Substitutions in a minibinder against an Asaia protein

The target is a putative quinol monooxygenase from Asaia.

Target sequence: MRKRSDSGPSPKRRIFLSAKSCVSAIVTVADDHHSACCTLLRDIAVLARQDAGCLRFVVYEDRENRGRFAINEEWEDEVSLQHHLETDHVLKVFDEIGKLGGKIENMWCAIVE

Starting binder sequence: SDAEEFARHLEEIRRNAARYRAERRASGDENSAGINLLLEFQRHRLRVLLAAFDVPATDDEMDRFVYE

The two are predicted to dock like this:
């Protein structure tokens, strides 16, 4: 006879309760905006690493497609990521990328452990 | 209770989305990438919440909840 379980949450509830909140994003700009976008992304990476709860923030440029960048982030928790996204520096940098006609595609991720 | 926990998280997402939509209207820039990012994150949070509590919803329902 099965006892009523005190076991941990289901896999879906575990993902919901997961500590880390991750982002994998692609930013693409036209070739003639490459340099401006690179500067914006370098600057945001420096600031993001100082935001509370940032565990990782890395920017890569696609060697075969100039102006195409990958951004990979890890945050302690959802609250840390929420606060980061609300900062003036994130809002301004993303609006500047938008002015360049940049395309931003986000994946909101959990760590595969 | 599960219903109370679900309702708390759902209301938080609703309030955030409403605040961001209001900020976007006030800015006069409906294409703000920064504010749109915040709304996209709320949509993600909603999907994860619904899955965690086994609440079905269509993409249209989630989009209306967050963006409308």
């Amino acid at each position: 006879m099965r006892k009523r379980s005190d076991s941990g949450p289901s896999p879906k509830r575990r993902i919901f309760l997961s500590a880390k909140s991750c982002v994998s994003a692609i930013v693409t700009v036209a070739d003639d905006h490459h340099s401006a976008c690179c500067t914006l992304l370098r600057d945001i990476a420096v600031l993001a690493r100082q935001d509370a709860g940032c565990l990782r923030f890395v920017v890569y440029e696609d060697r075969e497609n100039r102006g195409r960048f990958a951004i990979n982030e890890e945050w302690e928790d959802e609250v840390s990521l929420q606060h980061h996204l609300e900062t003036d520096h994130v809002l301004k940098v993303f609006d500047e990328i938008g002015k360049l006609g940049g395309k931003i595609e986000n994946m909101w991720c959990a760590i595969v452990e | 209770s599960d219903a109370e926990e679900f309702a708390r998280h759902l209301e938080e997402i609703r309030r955030n989305a409403a605040r961001y939509r209001a900020e976007r209207r006030a800015s006069g820039d409906e294409n703000s990438a920064g504010i749109n990012l915040l709304l996209e994150f709320q949509r993600h949070r909603l999907r994860v919440l619904l899955a965690a509590f086994d609440v079905p919803a269509t993409d249209d329902e989630m989009d209306r909840f967050v963006y409308e």

All structures and binding effects here are computed rather than measured, so they may be mistaken.

Problem: Are the binder substitutions A33->H, E40->F and Q42->S predicted to improve the fit with the target?

Solution: No, predicted binding is essentially unchanged. In the binder's second helix, H33 keeps alanine's contact with target F94 and adds G98, but loses a backbone hydrogen bond to D95. F40 rests against target W108 without glutamate's hydrogen bonds to it and N106, and the shorter S42 lets go of target Q82. The starting design remains the parent sequence.

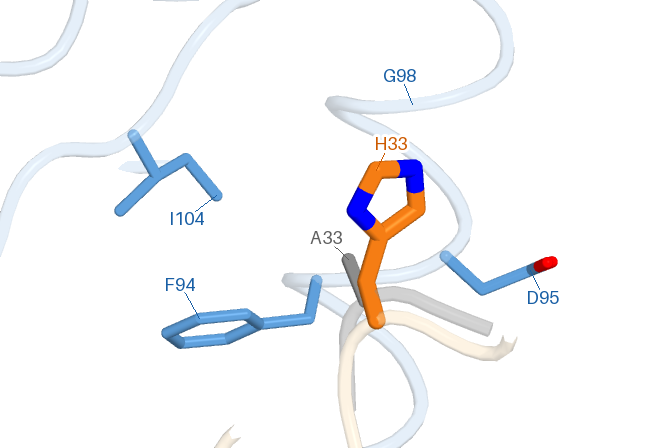
A33->H near target F94, D95, G98 and I104, with the old side chain gray, the new one orange and the target's residues blue. In every panel, a dashed line is a polar contact in that particular model; the text follows the consensus of the predictions, so the two can differ.

Problem: Is D54->E expected to increase affinity?

Solution: No, no change is expected. This loop residue keeps its charge but trades a salt bridge with target K12 for a glancing contact with S10. Backbone hydrogen bonds from binder A33 and G34 to target D95 also disappear, suggesting that these links are dispensable.

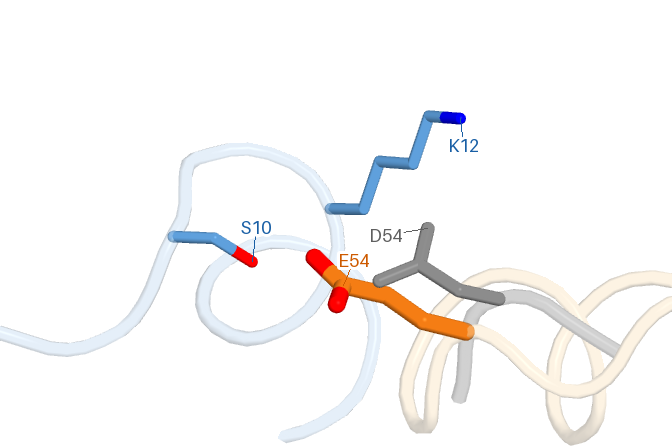
D54->E with target S10 and K12.

Problem: What does S32->E do to the modelled interaction?

Solution: It tightens the modelled interaction. Serine, at the start of the second helix, hydrogen-bonds to target D95. Glutamate has no lasting target contact, and the neighboring backbone bonds to D95 go too, so the contacts do not explain the gain. This mutant becomes the parent sequence.

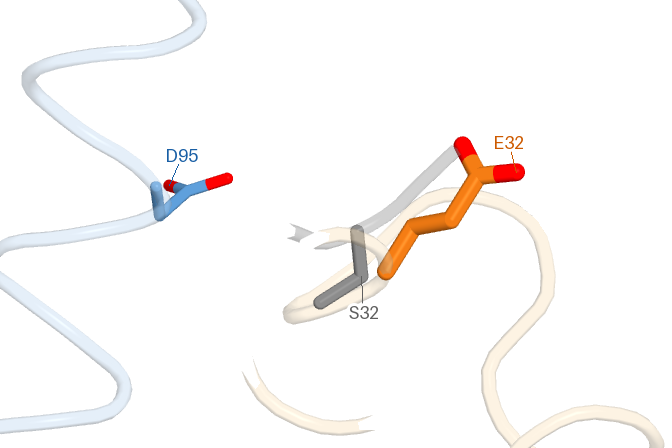
S32->E with target D95.

Problem: Should the mutant with A33->R and F53->L be considered a predicted downgrade from the parent sequence?

Solution: No, it is predicted to be a lateral move. The long arginine keeps target F94, adds G98 and hydrogen-bonds to the backbone of G102. At the helix's other end, leucine only grazes target R13, which phenylalanine lies against. Gain and loss may cancel, and neither substitution is kept.

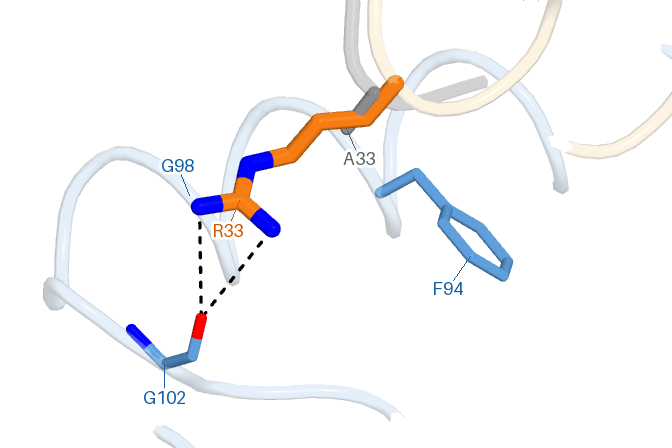
A33->R with target F94, G98 and G102.

Problem: Do H9->I and N16->D make the binder bind better in the prediction?

Solution: No, predicted binding stays about the same. In the first helix, H9 skims target F16 and L17, and isoleucine skims only L17. Binder D16 turns a faint contact with target Q82 into a hydrogen bond. Binder F53 gains target L17 while binder L49 loses target F16, and the parent sequence stands.

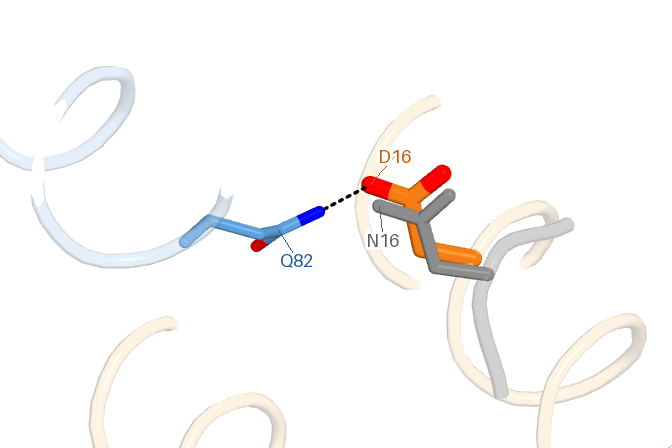
N16->D with target Q82.

Problem: Is the mutant with L38->V, E40->R and F41->E a poorer predicted binder than the parent sequence?

Solution: Yes, it is predicted to be far poorer, and the model cannot place it reliably on the target. In the parent sequence, L38 lies against target L85 and E86, E40 against W108, and F41 among E78, L81, Q82, L85 and W108. Putting a negative charge in that largely nonpolar site, beside target E78, is a plausible cause, though the three substitutions cannot be separated.

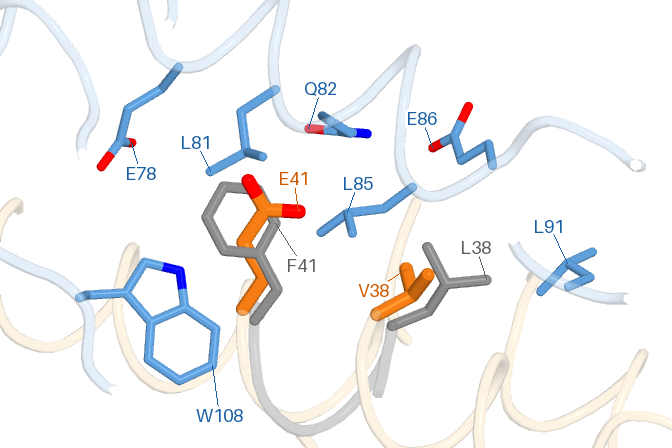
F41->E and L38->V with target E78, L81, Q82, L85, E86, L91 and W108.

Problem: Does D2->M improve predicted complementarity with the target?

Solution: No, modelled binding holds level. Aspartate near the binder's N-terminus forms a salt bridge with target R13, whereas uncharged methionine finds no stable partner. Such a peripheral pair probably contributes little, as water competes for its charges.

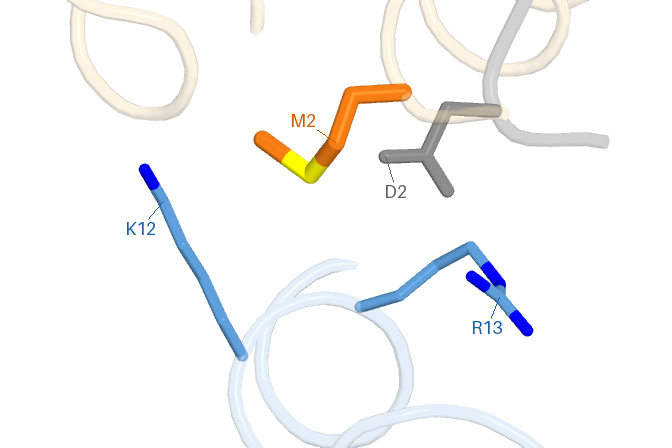
D2->M with target K12 and R13.

Problem: Are E40->I and V48->F expected to raise affinity?

Solution: No, a large decrease is expected. Isoleucine loses glutamate's hydrogen bond to target W108 and scarcely reaches the ring. F48 contacts target F16 as valine does, but is much bulkier. Since an earlier mutant tolerates a nonpolar residue at 40, crowding at 48 is the likelier explanation, though it is not tested alone.

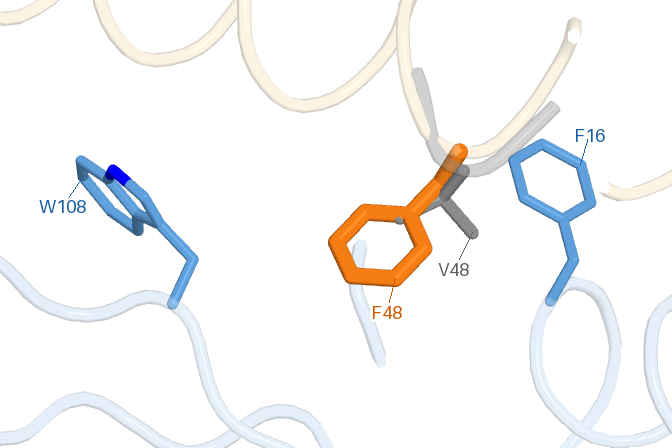
V48->F with target F16 and W108.

Problem: How do N31->Q and A51->E affect the predicted interaction?

Solution: The predicted interaction holds. In the loop between the first two helices, the slightly longer Q31 meets target L91 just as asparagine does. E51 could in principle pair with target K12, but stays as marginal a contact as alanine. The parent sequence is retained.

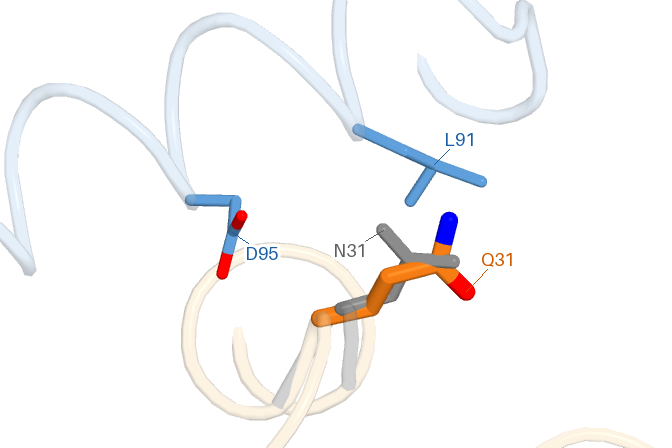
N31->Q with target L91 and D95.

Problem: Is the mutant with H9->R and A33->L a step down in the prediction?

Solution: No, it is a predicted upgrade. Alanine reaches only target F94, while leucine also covers I97, G98 and I104, a nonpolar patch suited to a larger hydrophobic side chain. R9 settles against target L17, which histidine only brushes. Binder E40 gains a hydrogen bond to target N106, and binder L49 loses target F16. Either substitution could be responsible, and both enter the parent sequence.

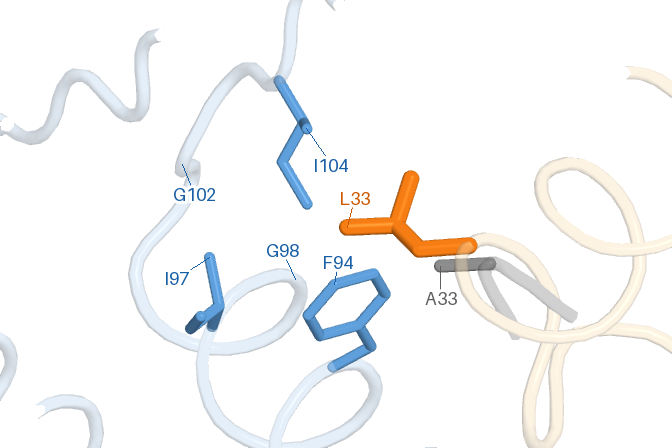
A33->L with target F94, I97, G98, G102 and I104.

Problem: Do F41->R and L49->G strengthen computed binding?

Solution: No, computed binding is much worse. Arginine forms a salt bridge with target E78 and keeps L81 and W108, but loses phenylalanine's contacts with Q82 and L85. L49 has no persistent target contact here and G49 hardly touches target F16, but glycine can destabilize a helix. Contacts also shift along the first helix and at binder L33. The new salt bridge apparently cannot offset the lost ring, a weakened helix, or both.

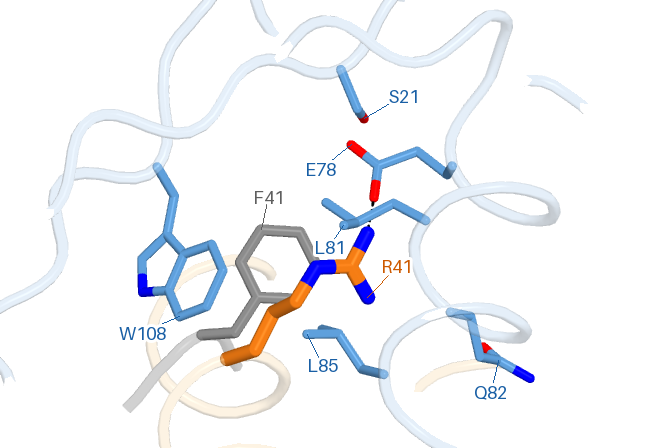
F41->R with target S21, E78, L81, Q82, L85 and W108.

Problem: Is the L37->F mutant predicted to bind more weakly than the parent sequence?

Solution: No, it is predicted to be equivalent. The ring keeps leucine's contacts with target L85, F94 and W108 and adds N106. Binder N31 gains target L91, but binder L33 loses target I97 and G98, and binder E40 loses its bond to target N106. The site seems to accept either hydrophobic residue, and leucine stays.

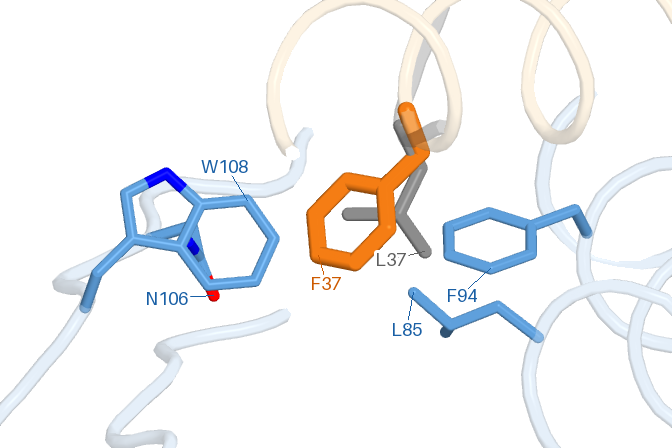
L37->F with target L85, F94, N106 and W108.

Problem: Do Y20->D and R45->K give a better modelled fit?

Solution: No, predicted binding is unchanged. Tyrosine on the first helix hydrogen-bonds to target Q82 and E86, and the short aspartate engages neither. K45 keeps arginine's hydrogen bond to target Q82 and its contact with E78, but not the salt bridge, and binder F41 slips off target E78. These polar links appear expendable, though the mutant is not adopted.

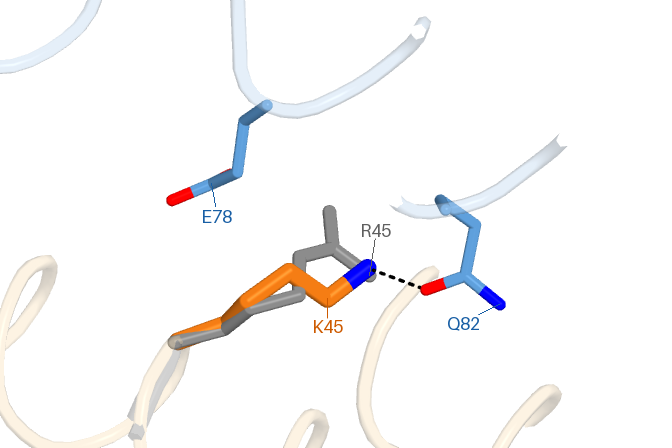
R45->K with target E78 and Q82.

Problem: Should we expect higher affinity from Q42->L?

Solution: No, about the same affinity is expected. Leucine cannot make glutamine's hydrogen bond to target Q82 and only grazes it. Contacts at binder positions 31, 33 and 40 shift as they do with L37->F. As with the earlier serine, losing this bond seems to cost little. Glutamine stays.

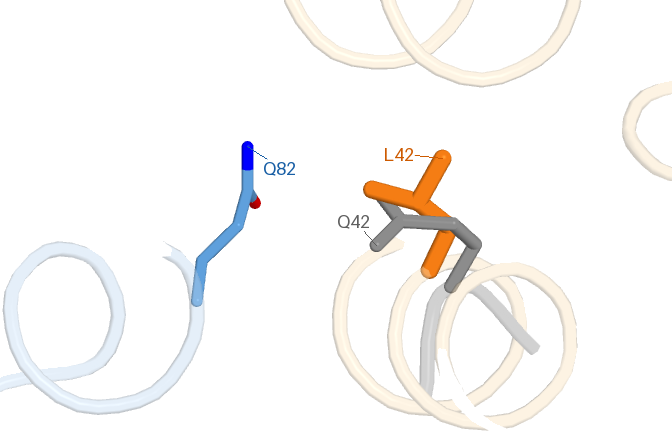
Q42->L with target Q82.

Problem: What do L33->P and V48->A do to the computed interaction?

Solution: They loosen the computed interaction greatly. Proline keeps target F94 but gives up I97, G98 and I104, while A48 still touches target F16. Binder N31, E40 and F41 lose contacts as well. Alanine at 33 also reaches little of this patch, so proline's rigid backbone may be the greater trouble, though V48->A could contribute.

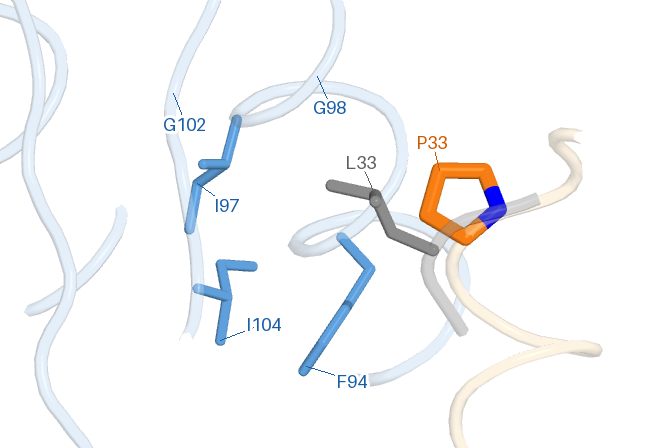
L33->P with target F94, I97, G98, G102 and I104.

Problem: Does E23->M count as a predicted downgrade?

Solution: No, it is a sideways move in the prediction. Glutamate on the first helix has no steady partner, and methionine just reaches target L91, probably too lightly to bury much surface. Hydrogen bonds rearrange, with binder N16 replacing binder Y20 at target Q82 and binder E40 releasing target N106 and W108. The parent sequence stands.

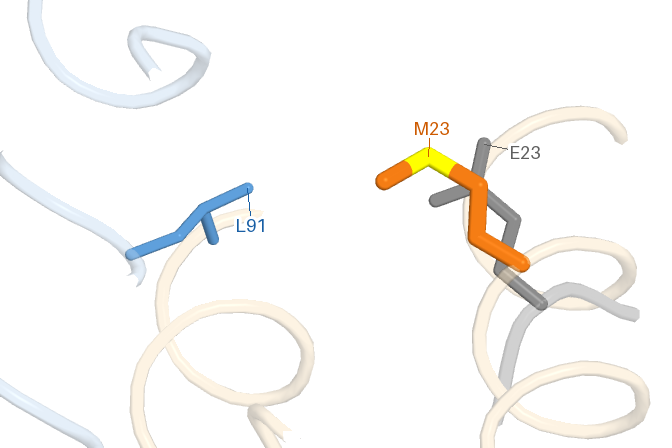
E23->M with target L91.

Problem: Do L33->V and L37->N help predicted binding?

Solution: No, predicted binding falls sharply, and no trustworthy bound arrangement emerges. In the parent sequence these leucines, a helical turn apart, together cover target L85, F94, I97, G98, I104 and W108. Valine is shorter and less suited to helices, and asparagine puts a polar amide against a greasy surface. The latter seems especially costly, but is not tested separately.

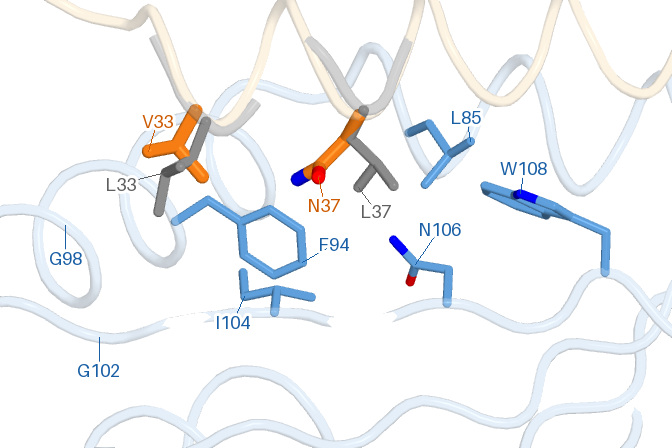
L37->N and L33->V, laid onto the parent sequence's pose, with target L85, F94, G98, I104 and W108.

Problem: Is the mutant with L37->F, Q42->L and V48->A a weaker predicted binder than the parent sequence?

Solution: No, it is a better predicted binder. F37 adds target N106 to leucine's contacts, L42 gives up the hydrogen bond to target Q82, and A48 keeps target F16. Binder R9 gains target F16 and binder N31 gains target L91, while L33 and E40 lose the same contacts as with L37->F alone. The first two substitutions are individually neutral, so the gain may come from the smaller residue at 48 or from the combination. The result also points to proline as the culprit in the earlier V48->A mutant. All three enter the parent sequence.

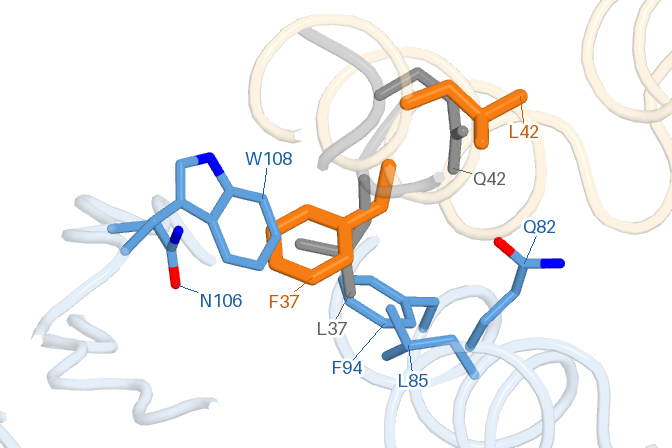
L37->F and Q42->L with target Q82, L85, F94, N106 and W108.

Problem: Do S27->T and L50->V improve the predicted match to the target?

Solution: No, modelled binding is about the same. Neither position, in the first and second helices respectively, holds a target contact before or after these conservative substitutions. Binder D54 loses its salt bridge to target K12, again without evident cost. Neither substitution is kept.

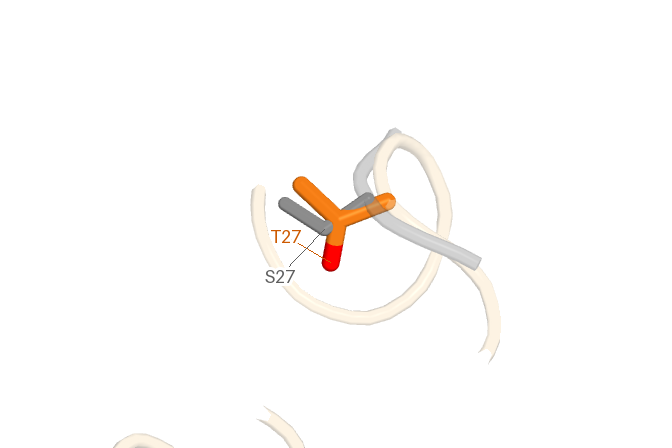
S27->T, with no target residue close enough to be drawn.

The best design carries H9->R, S32->E, A33->L, L37->F, Q42->L and V48->A. It is predicted to bind far better than the starting design, with a confidently modelled interface.

Final binder sequence: SDAEEFARRLEEIRRNAARYRAERRASGDENELGINFLLEFLRHRLRALLAAFDVPATDDEMDRFVYE

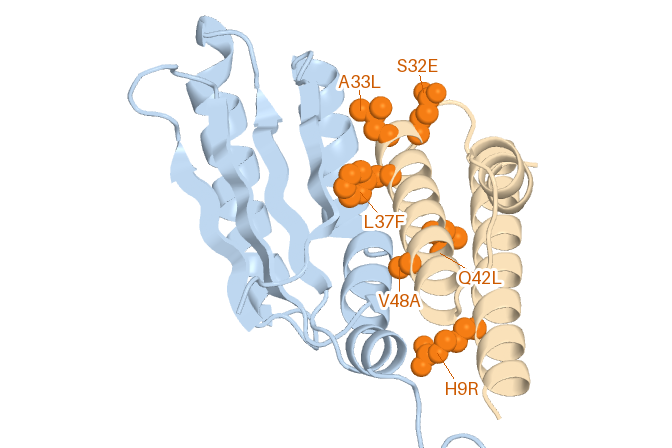
The final complex, with the target pale blue, the binder pale orange and the side chains that differ from the start as orange spheres.

The predictions favor a hydrophobic face along the binder's second helix. At its center, they favor phenylalanine at 41 against target L81, L85 and W108, and leucine or phenylalanine at 37 against target L85, F94 and W108, with binder L38 and H44 alongside. Leucine suits position 33 over target F94, though alanine, histidine and arginine are tolerated. Near target F16, a small residue at 48 appears preferable, supported by binder R9, L49 and A52.

The polar links to target K12, R13, Q82, E86 and D95 look more negotiable, and glutamate is favored over serine at binder position 32 despite making no steady contact. The substitutions to avoid, all inferred from combined mutants, are a charge at 41, a polar residue at 37, a bulky ring at 48, and proline at 33 or glycine at 49.